# Mutating a nanobody against ClpS

The target is the bacterial ATP-dependent Clp protease adapter protein ClpS: MPKGKPRAKPEGDVEVVTEKGTRTEKPRLWRVILHNDDYTTMEFVIEVLTSVFNKTAAEATDLMWQVHRRGACVAGVYTHEVAETKIGRVEAMAREAEFPFLATMERDE

The starting nanobody, numbered sequentially along its chain: EVQLVESGGGLVQTGDSLRLSCAASGSIYEAKAMAWFRQAPGKQRELVARVDRNDNTYYADFAKVRFTISRDTAKQTVYLQMSSLRPEDTAVYYCAVAYGHQRYWGQGTQVTVSS

The predicted pose of the binder on its target:
């Protein structure tokens, strides 16, 4: 018997990866949102963006200004588990620094 | 599971006051933050005010003078006291709760301010 090629389950792929009797589903990605407040310093927001979200200094500065001007920014888009882990790291940093800095996640679409 | 019920909306005149209430029900015991958002037709939803479990508050610029967020922890209820209402405050007002890592939303309550 010839062996069929392996299938992957990427979203948007013409061919469905492993089948479970259903059509392929796109992986659900989650955006992590950082929220403005009146207590958290700009320096702390930049530190979070560089250390947790791996932004360059320039990217982190731009995102920090988005938080300041628009009340929030998207820090990154990840799988559910990665997004939860990154929020946990932000929460630990904020707690140690005694800032009320809020991070949340929501589906990216 | 978190369930949120807003109330207190309605039709009012410019200059009037309203108090919105949001009761949380279900199994929520510790929220990181509770907030009010609003959305006018054709516009994006925007934050009005937020309060965290330590009573740190944050207000959008348009709300800083005229609106007050507060909460009653015994009743698991958050309030938005709105005063000196203006036609541009016309919107659906939503309660939101940050529990765990996600936000949960109520159904909204309409506030309409006539000129």
């Amino acid at each position: 018997m010839p062996k069929g090629k392996p299938r992957a389950k990427p979203e948007g792929d013409v061919e469905v990866v492993t089948e479970k009797g259903t059509r392929t589903e796109k992986p659900r990605l989650w955006r992590v949102i950082l929220h403005n407040d009146d207590y958290t310093t700009m320096e702390f927001v930049i530190e979070v963006l560089t250390s947790v979200f791996n932004k360059t200094a320039a990217e982190a500065t731009d995102l920090m200004w988005q938080v300041h001007r628009r009340g929030a920014c998207v820090a990154g888009v990840y799988t559910h588990e990665v997004a939860e882990t990154k929020i946990g790291r932000v929460e630990a940093m904020a707690r140690e620094a005694e800032f009320p800095f809020l991070a949340t996640m929501e589906r990216d679409e | 599971e978190v369930q949120l019920v807003e109330s207190g909306g309605g039709l009012v005149q410019t200059g009037d006051s309203l108090r919105l209430s949001c009761a949380a029900s279900g199994s929520i015991y510790e929220a990181k933050a509770m907030a009010w958002f609003r959305q006018a037709p054709g516009k994006q939803r925007e934050l009005v005010a937020r309060v965290d479990r330590n009573d740190n508050t944050y207000y959008a610029d348009f709300a800083k003078v005229r609106f007050t967020i507060s909460r009653d922890t015994a009743k698991q209820t958050v309030y938005l006291q709105m005063s000196s209402l203006r036609p541009e405050d016309t919107a659906v007002y939503y309660c939101a709760v940050a529990y765990g890592h996600q936000r949960y939303w109520g159904q909204g309550t309409q506030v309409t301010v006539s000129s």

Nothing here was measured: all structures and binding effects are computational predictions.

## Step 1: Asn56 to Arg, Ala98 to Val, His101 to Asn

The nanobody's Asn56, in CDR2, rests against the target's Tyr39. In CDR3, Ala98 grazes ClpS Leu102 and Thr104, while His101 lies on Glu84, Ile87 and Met105, sharing a backbone hydrogen bond with the last. True or false: these mutations favor predicted binding.

True, and the variant becomes the incumbent, the best design so far. Arg56 reaches both Tyr39 and Pro100, and Val98 settles on Thr104. Asn101 leaves Glu84 but keeps the other contacts, while the nanobody's Arg103 comes off Thr104. Larger side chains at 56 and 98 may fill space better, though no mutation is tested alone.

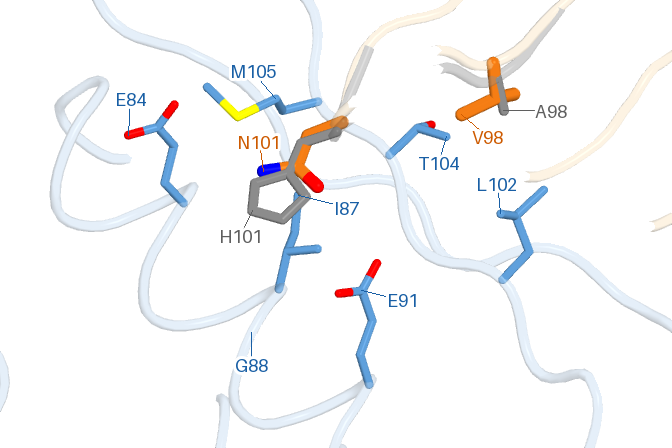
His101 to Asn and Ala98 to Val near the target's Ile87, Thr104 and Met105, with old side chains gray, new ones orange and target residues blue. Only one of the repeated predictions is pictured each time, with dashes for its possible hydrogen bonds; a bond that most other predictions lack is treated as absent in the text.

## Step 2: Lys32 to Arg, Arg50 to Lys, Arg56 to Tyr

Lys32, in CDR1, forms a salt bridge with the target's Glu91. In CDR2, Arg50 hydrogen-bonds to the ClpS Asn36 backbone and leans on Leu102, and Arg56 covers Tyr39 and Pro100. Which is predicted to bind more tightly, variant or incumbent?

The incumbent, by far. The variant has no reliable pose to inspect. Swapping lysine and arginine preserves charge but changes reach and hydrogen-bonding geometry, which may matter here.

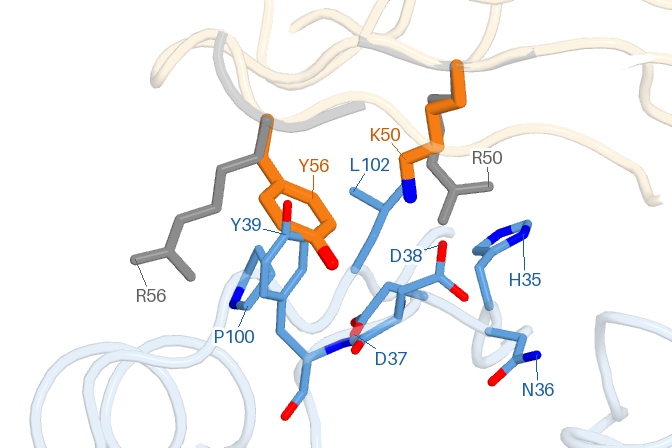
Arg50 to Lys and Arg56 to Tyr, laid onto the incumbent's pose near ClpS Asn36, Tyr39 and Leu102.

## Step 3: Tyr29 to Ala, Glu30 to Asn, Asp52 to Tyr

Tyr29 and Glu30, in CDR1, make no lasting contact, and Asp52, in CDR2, brushes the target's Pro100. Would these mutations disrupt modelled binding?

No, they enhance it, and all three carry forward. Positions 29 and 30 stay uninvolved, Tyr52 lightly touches ClpS Asn36, Asp37, Pro100 and Leu102, and the nanobody's Arg50 gains contact with His35. Such light contacts explain little, but shedding two negative charges may suit this acidic surface.

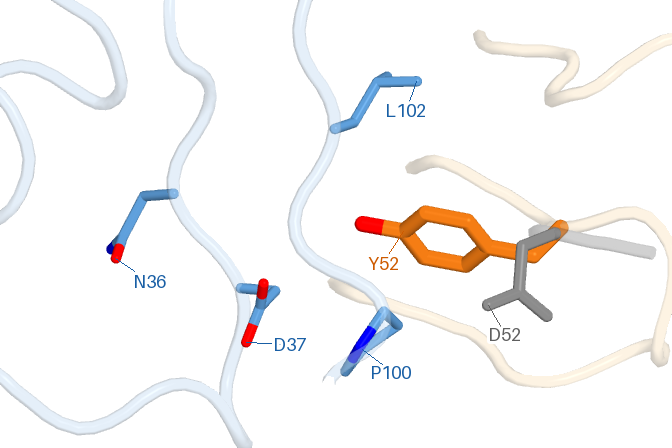
Asp52 to Tyr beside ClpS Asn36, Asp37, Pro100 and Leu102.

## Step 4: Ala33 to Ile, Arg56 to Tyr

Ala33, in CDR1, just reaches the target's Leu102, and Arg56 now rests on Tyr39. Is the variant a tighter or looser predicted binder?

Much looser. Ile33 presses on Leu102, and Tyr56 meets Pro100 and hydrogen-bonds to the ClpS Asp38 backbone, but the nanobody's Arg50 loses His35. The new contacts don't explain the drop; crowding at 33 or the lost positive charge at 56 might.

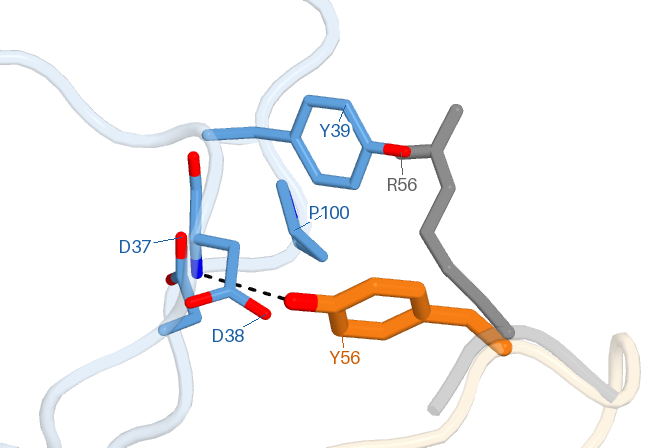
Arg56 to Tyr beside ClpS Asp38, Tyr39 and Pro100.

## Step 5: Val98 to Lys, Asn101 to Glu

Val98 sits on the target's Thr104, and Asn101 on Ile87 and Met105. True or false: this pair improves predicted binding.

False; it strongly disfavors binding, and no dependable pose emerges. Both mutations put long, charged side chains where compact neutral ones fit, and Glu101 could be repelled by the target's helical Glu84 and Glu91.

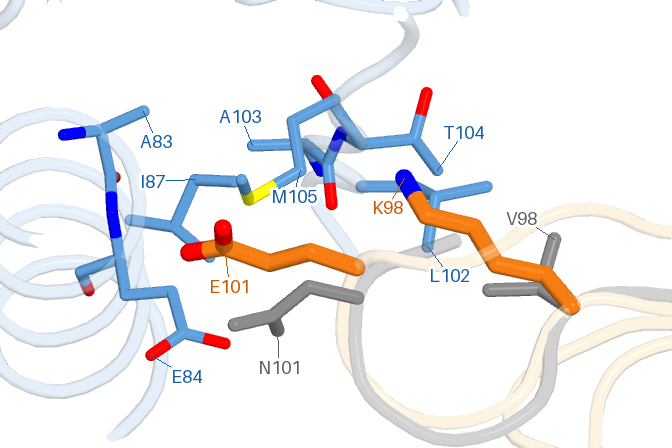
Asn101 to Glu and Val98 to Lys, laid onto the incumbent's pose near ClpS Glu84, Ile87 and Thr104.

## Step 6: Met34 to Val, Asn101 to His, Gln102 to Ile

Met34, in CDR1, has no steady target contact. In CDR3, Asn101 holds ClpS Ile87 and Met105, and Gln102 lies against Trp30. Does the model prefer variant or incumbent?

The incumbent, by a wide margin. Yet His101 keeps those contacts and adds a hydrogen bond to the target's Glu91, Ile102 stays on Trp30, and Val34 remains uninvolved. The contacts offer no explanation. Position 34 usually faces a nanobody's core, so valine might unsettle the fold.

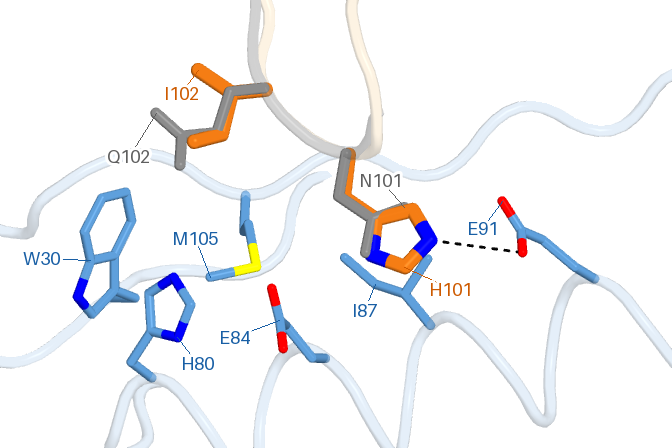
Asn101 to His and Gln102 to Ile near ClpS Trp30, Glu91 and Met105.

## Step 7: Arg50 to Val, Arg56 to Ile, Asn101 to Leu

Arg50 touches the target's His35, Asn36 and Leu102, Arg56 its Tyr39, and Asn101 its Ile87 and Met105. Would three hydrophobic replacements disrupt predicted binding?

Yes, severely, leaving no trustworthy pose. Valine cannot supply Arg50's hydrogen bond, and losing both arginines probably weakens attraction to the loop carrying ClpS Asp37 and Asp38.

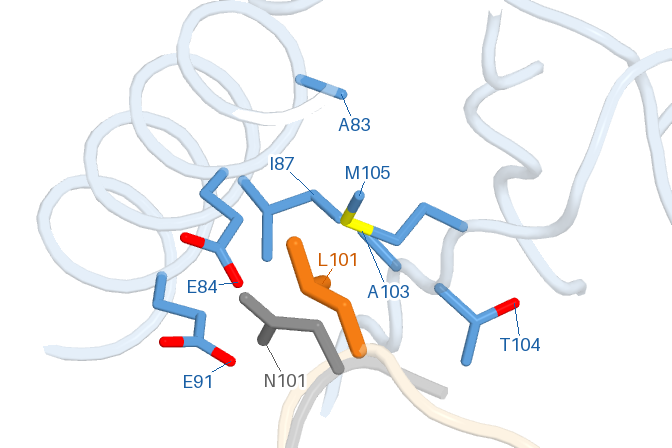
Asn101 to Leu, laid onto the incumbent's pose near ClpS Ile87 and Met105.

## Step 8: Arg50 to Ser, Arg56 to Tyr

Arg50 bonds to the target's Asn36 backbone, and Arg56 leans on Tyr39. Is the expected binding tighter or looser?

Far looser, with no convincing placement. Serine can hydrogen-bond but is probably too short to span the gap. Tyr56 again accompanies a loss, though never as the only mutation.

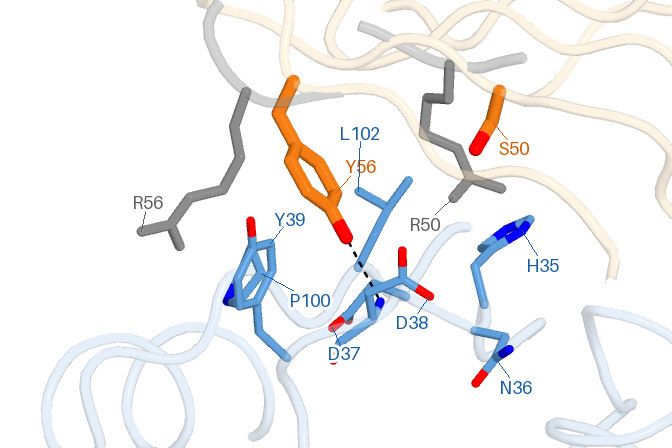
Arg56 to Tyr and Arg50 to Ser near ClpS Asn36, Asp38 and Tyr39.

## Step 9: Arg50 to Asn, Arg56 to Phe, Asn101 to Val

The two arginines grip the target's loop at Asn36 and Tyr39, while Asn101 pairs with the Met105 backbone. True or false: this combination helps computed binding.

False; it hurts greatly, and the pose is uncertain. Phenylalanine could stack on Tyr39, but both positive charges are gone, and branched valine may strain the CDR3 backbone.

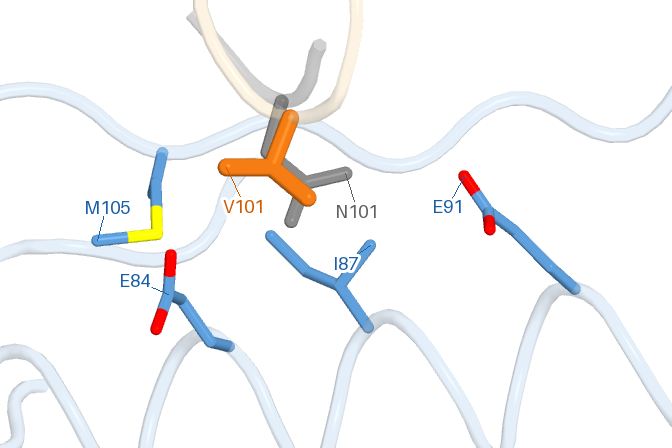
Asn101 to Val near ClpS Glu84, Ile87, Glu91 and Met105.

## Step 10: Ala33 to Pro, Arg50 to Asn, Asn101 to Ser

Ala33 skims the target's Leu102, Arg50 holds His35, Asn36 and Leu102, and Asn101 meets Ile87 and Met105. Which should bind more tightly, variant or incumbent?

The incumbent is predicted to be far tighter. The variant docks differently, with Pro33 on ClpS Asp37, Ser101 on Tyr39, and Asn50 only skimming His35 and Leu102. The bonds to Asn36 and Met105 disappear, suggesting that they help set the original orientation.

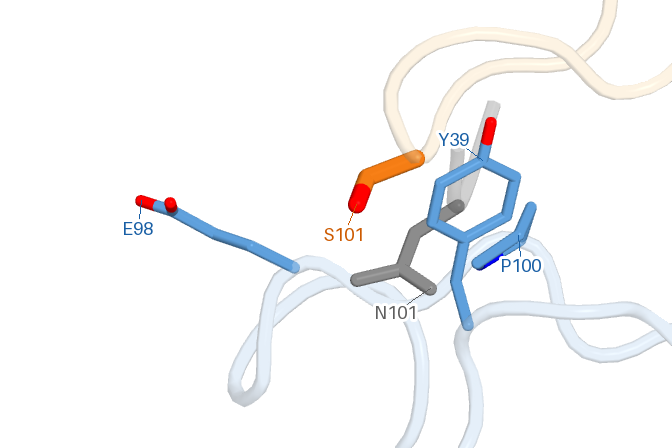
Asn101 to Ser near ClpS Tyr39, Glu98 and Pro100, with the old binder laid onto the new pose.

## Step 11: Tyr52 to Phe, Asn101 to Ile

Tyr52 lightly touches the target's loops around Asp37 and Pro100, and Asn101 contacts Ile87 and Met105. Would this pair disrupt modelled binding?

Yes, badly, and the model cannot place the variant with confidence. Phenylalanine removes only a hydroxyl, so isoleucine is the likelier cause: despite its hydrophobic neighbors, position 101 may need asparagine's shape and polarity.

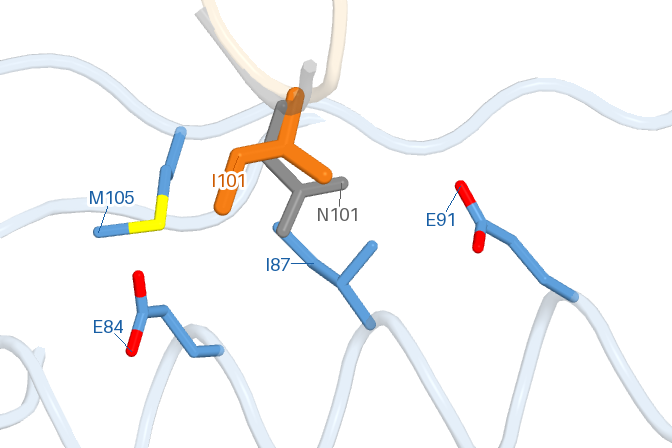
Asn101 to Ile near ClpS Ile87, Glu91 and Met105.

## Step 12: Thr57 to Leu, Asn101 to Gly, Arg103 to Lys

Thr57, in CDR2, grazes the target's Tyr39. In CDR3, Asn101 sits on Ile87 and Met105, and Arg103 forms a salt bridge with Glu106. Is the predicted binding tighter or looser?

Much looser. Leu57 only brushes ClpS Asp38 and Tyr39, and Lys103 preserves the salt bridge. Gly101 keeps the backbone bond to Met105 but loses the side-chain packing, hinting that the bond alone is insufficient.

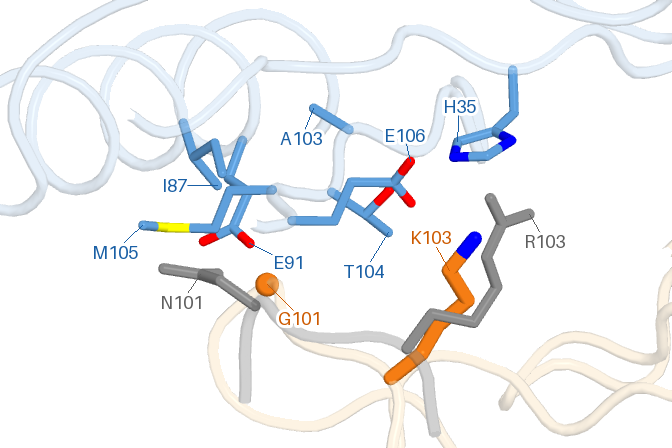
Asn101 to Gly and Arg103 to Lys near ClpS Ile87, Met105 and Glu106.

## Step 13: Thr57 to Ile, Val98 to Ala, Asn101 to Ser

Thr57 skims the target's Tyr39, Val98 covers Thr104, and Asn101 meets Ile87 and Met105. True or false: these mutations strengthen predicted binding.

False; they weaken it sharply, and no clear pose results. Shrinking both CDR3 side chains plausibly leaves gaps against the target's strand and helix.

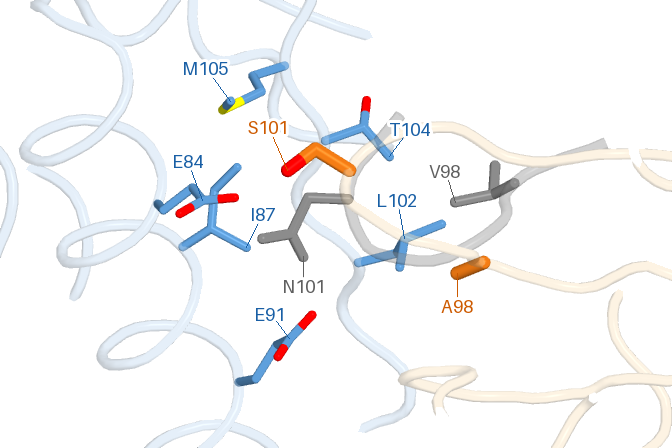
Asn101 to Ser and Val98 to Ala near ClpS Ile87, Thr104 and Met105.

## Step 14: Tyr58 to Asn, Gln102 to Ile

Tyr58, in CDR2, lies across the target's Asn36, Asp37 and Asp38, hydrogen-bonding to Asn36. Gln102 rests on Trp30. Which is the tighter predicted binder, variant or incumbent?

The variant, which becomes the new incumbent. Asn58 touches Asp37 and bonds to the Asp38 backbone, while Ile102 offers Trp30 a hydrophobic partner. The nanobody's Thr57 gains a backbone hydrogen bond to Tyr39, and its framework Lys64 a salt bridge to Asp38, though Arg50 loses His35.

The smaller residue at 58 may let the acidic loop draw closer. Ile102 also appeared in step 6's loss, so its own contribution is unclear.

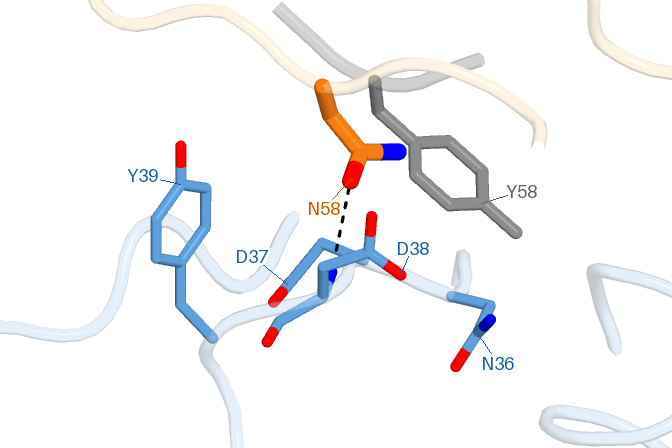
Tyr58 to Asn beside ClpS Asn36, Asp37, Asp38 and Tyr39.

## Step 15: Arg50 to Lys, Tyr52 to Ser

Arg50 contacts the target's Asn36 and Leu102, and Tyr52 now sits firmly on Pro100. Would these mutations disrupt computed binding?

Yes, heavily. Lys50 keeps the Asn36 bond but loses Leu102, and Ser52 makes no steady contact. The bonds from nanobody residues 57, 58 and 64 to the acidic loop vanish, while framework Gln44 and Leu47 meet ClpS around Arg70. The bulk at 50 and 52 may be what seats CDR2.

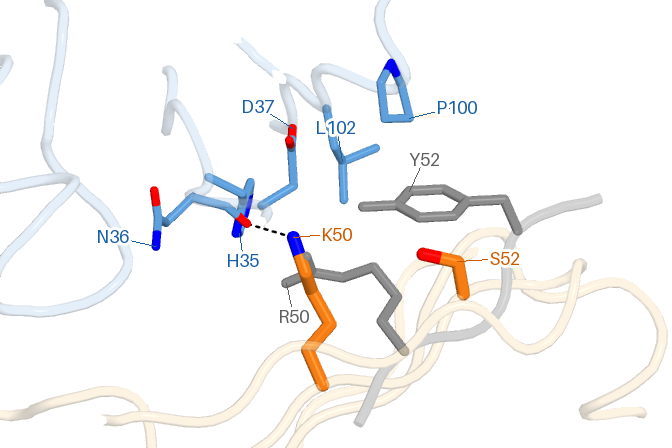
Arg50 to Lys and Tyr52 to Ser near ClpS Asn36, Pro100 and Leu102.

## Step 16: Arg50 to Asn, Asn101 to Asp

Arg50 bonds to the backbone of the target's Asn36, and Asn101 to that of Met105. Is the variant expected to bind more tightly or more loosely?

Far more loosely, without a credible pose. Aspartate matches asparagine's shape but brings negative charge near ClpS Glu84 and Glu91, probably compounding the loss of Arg50.

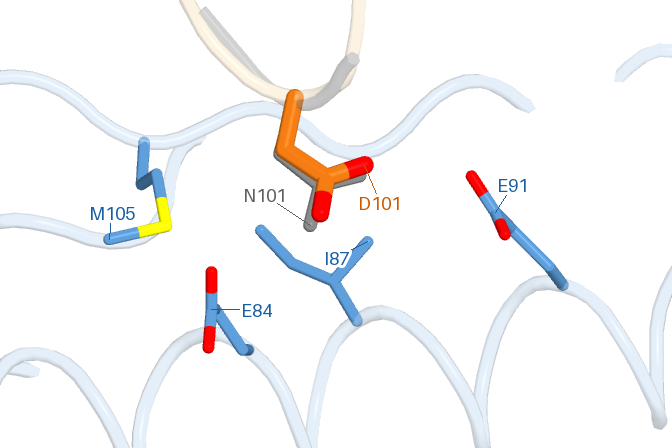
Asn101 to Asp near ClpS Glu84, Ile87, Glu91 and Met105.

## Step 17: Thr57 to Ala, Asn58 to Thr, Asn101 to Thr

Thr57 bonds to the target's Tyr39, Asn58 to Asp38, and Asn101 to Met105. True or false: this trio favors predicted binding.

False; it strongly disfavors binding, and the pose is unresolved. Threonine is polar like asparagine, but shorter and branched near the backbone, so it may fit poorly at 58, 101 or both.

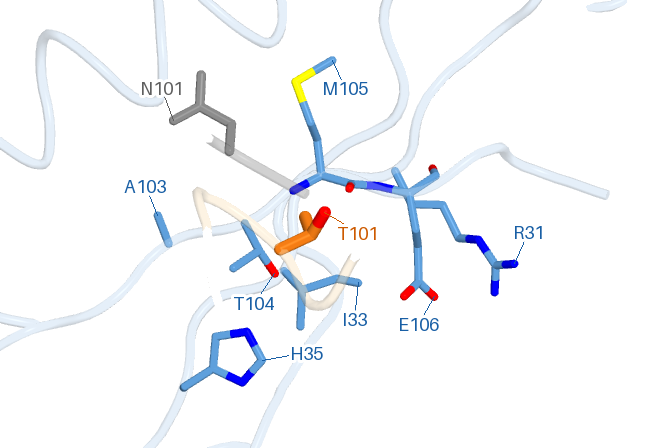
Asn101 to Thr, laid onto the incumbent's pose near ClpS Thr104, Met105 and Glu106.

## Step 18: Tyr52 to Asp, Ile102 to Val, Arg103 to Phe

Tyr52 rests on the target's Pro100 and Ile102 on Trp30, while Arg103 pairs with Glu106. Which does the model favor, variant or incumbent?

The incumbent, by a clear but not huge margin. The pose shifts: Val102 touches ClpS Trp30 and Met105, and Phe103 trades the salt bridge for His35, Thr104 and a backbone bond to Met105. The framework again meets the target's Arg70. Asp52 loses contact, as does Arg56 with Pro100, and the bonds from Thr57 and Asn58 break. The CDR3 gains apparently cannot offset these losses.

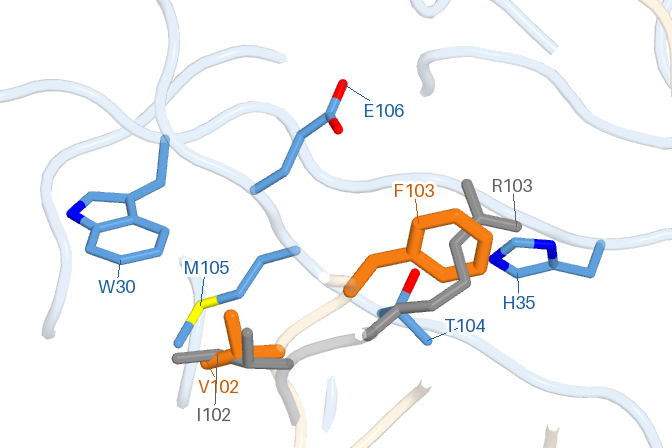
Arg103 to Phe and Ile102 to Val near ClpS Trp30, His35 and Met105.

## Step 19: Arg50 to Ile, Val98 to Ile

Arg50 holds the target's Asn36 and Leu102, and Val98 covers Thr104. Would two isoleucines disrupt predicted binding?

Yes, drastically, with no reliable pose. The change at 98 adds just one carbon, so the likelier cause is losing Arg50's reach, charge and hydrogen bond.

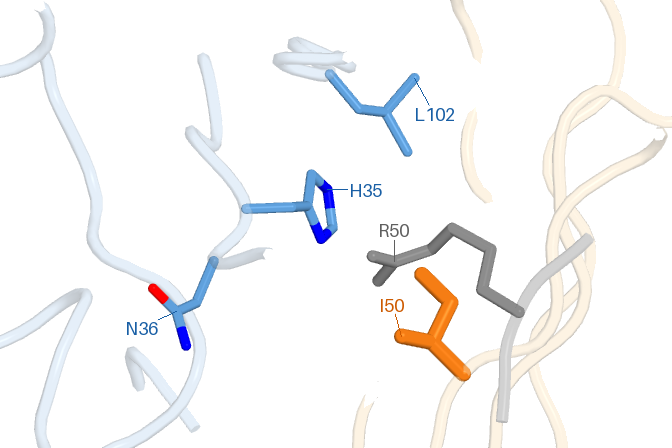
Arg50 to Ile near ClpS His35, Asn36 and Leu102.

## The resulting nanobody

The best design is the step 14 variant, which also carries the mutations from steps 1 and 3. It has a confidently modelled interface and is predicted to bind far better than the starting nanobody.

Its sequence: EVQLVESGGGLVQTGDSLRLSCAASGSIANAKAMAWFRQAPGKQRELVARVYRNDRTNYADFAKVRFTISRDTAKQTVYLQMSSLRPEDTAVYYCAVVYGNIRYWGQGTQVTVSS

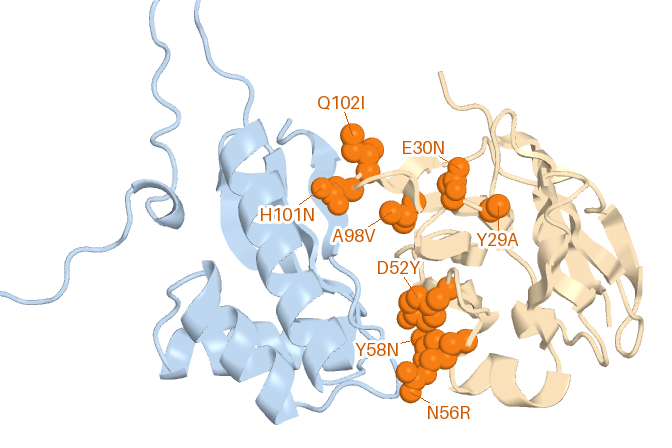
The whole final complex, with ClpS pale blue, the nanobody pale orange and side chains that differ from the start as orange spheres.

## What ClpS wants from a binder

Along the target's loop from Asn36 to Tyr39, the predictions favor positive and hydrogen-bonding partners. These are the nanobody's Arg50 at Asn36, Arg56 at Tyr39, Thr57 bonding through its backbone, and compact Asn58 with Lys64 at Asp38. An aromatic Tyr52 covers the target's nearby Pro100.

Across the target's strands and helix, they favor hydrophobic Val98 on Thr104 and Ile102 on Trp30, with small, neutral Asn101 against Ile87 and Met105. The nanobody's positive Lys32 and Arg103 pair with ClpS Glu91 and Glu106.

The predictions argue against replacing Arg50, Arg56 or Asn101, putting acids at 101, or shrinking Tyr52. Every such variant loses, although each carries other mutations too, so these preferences are inferences from combinations.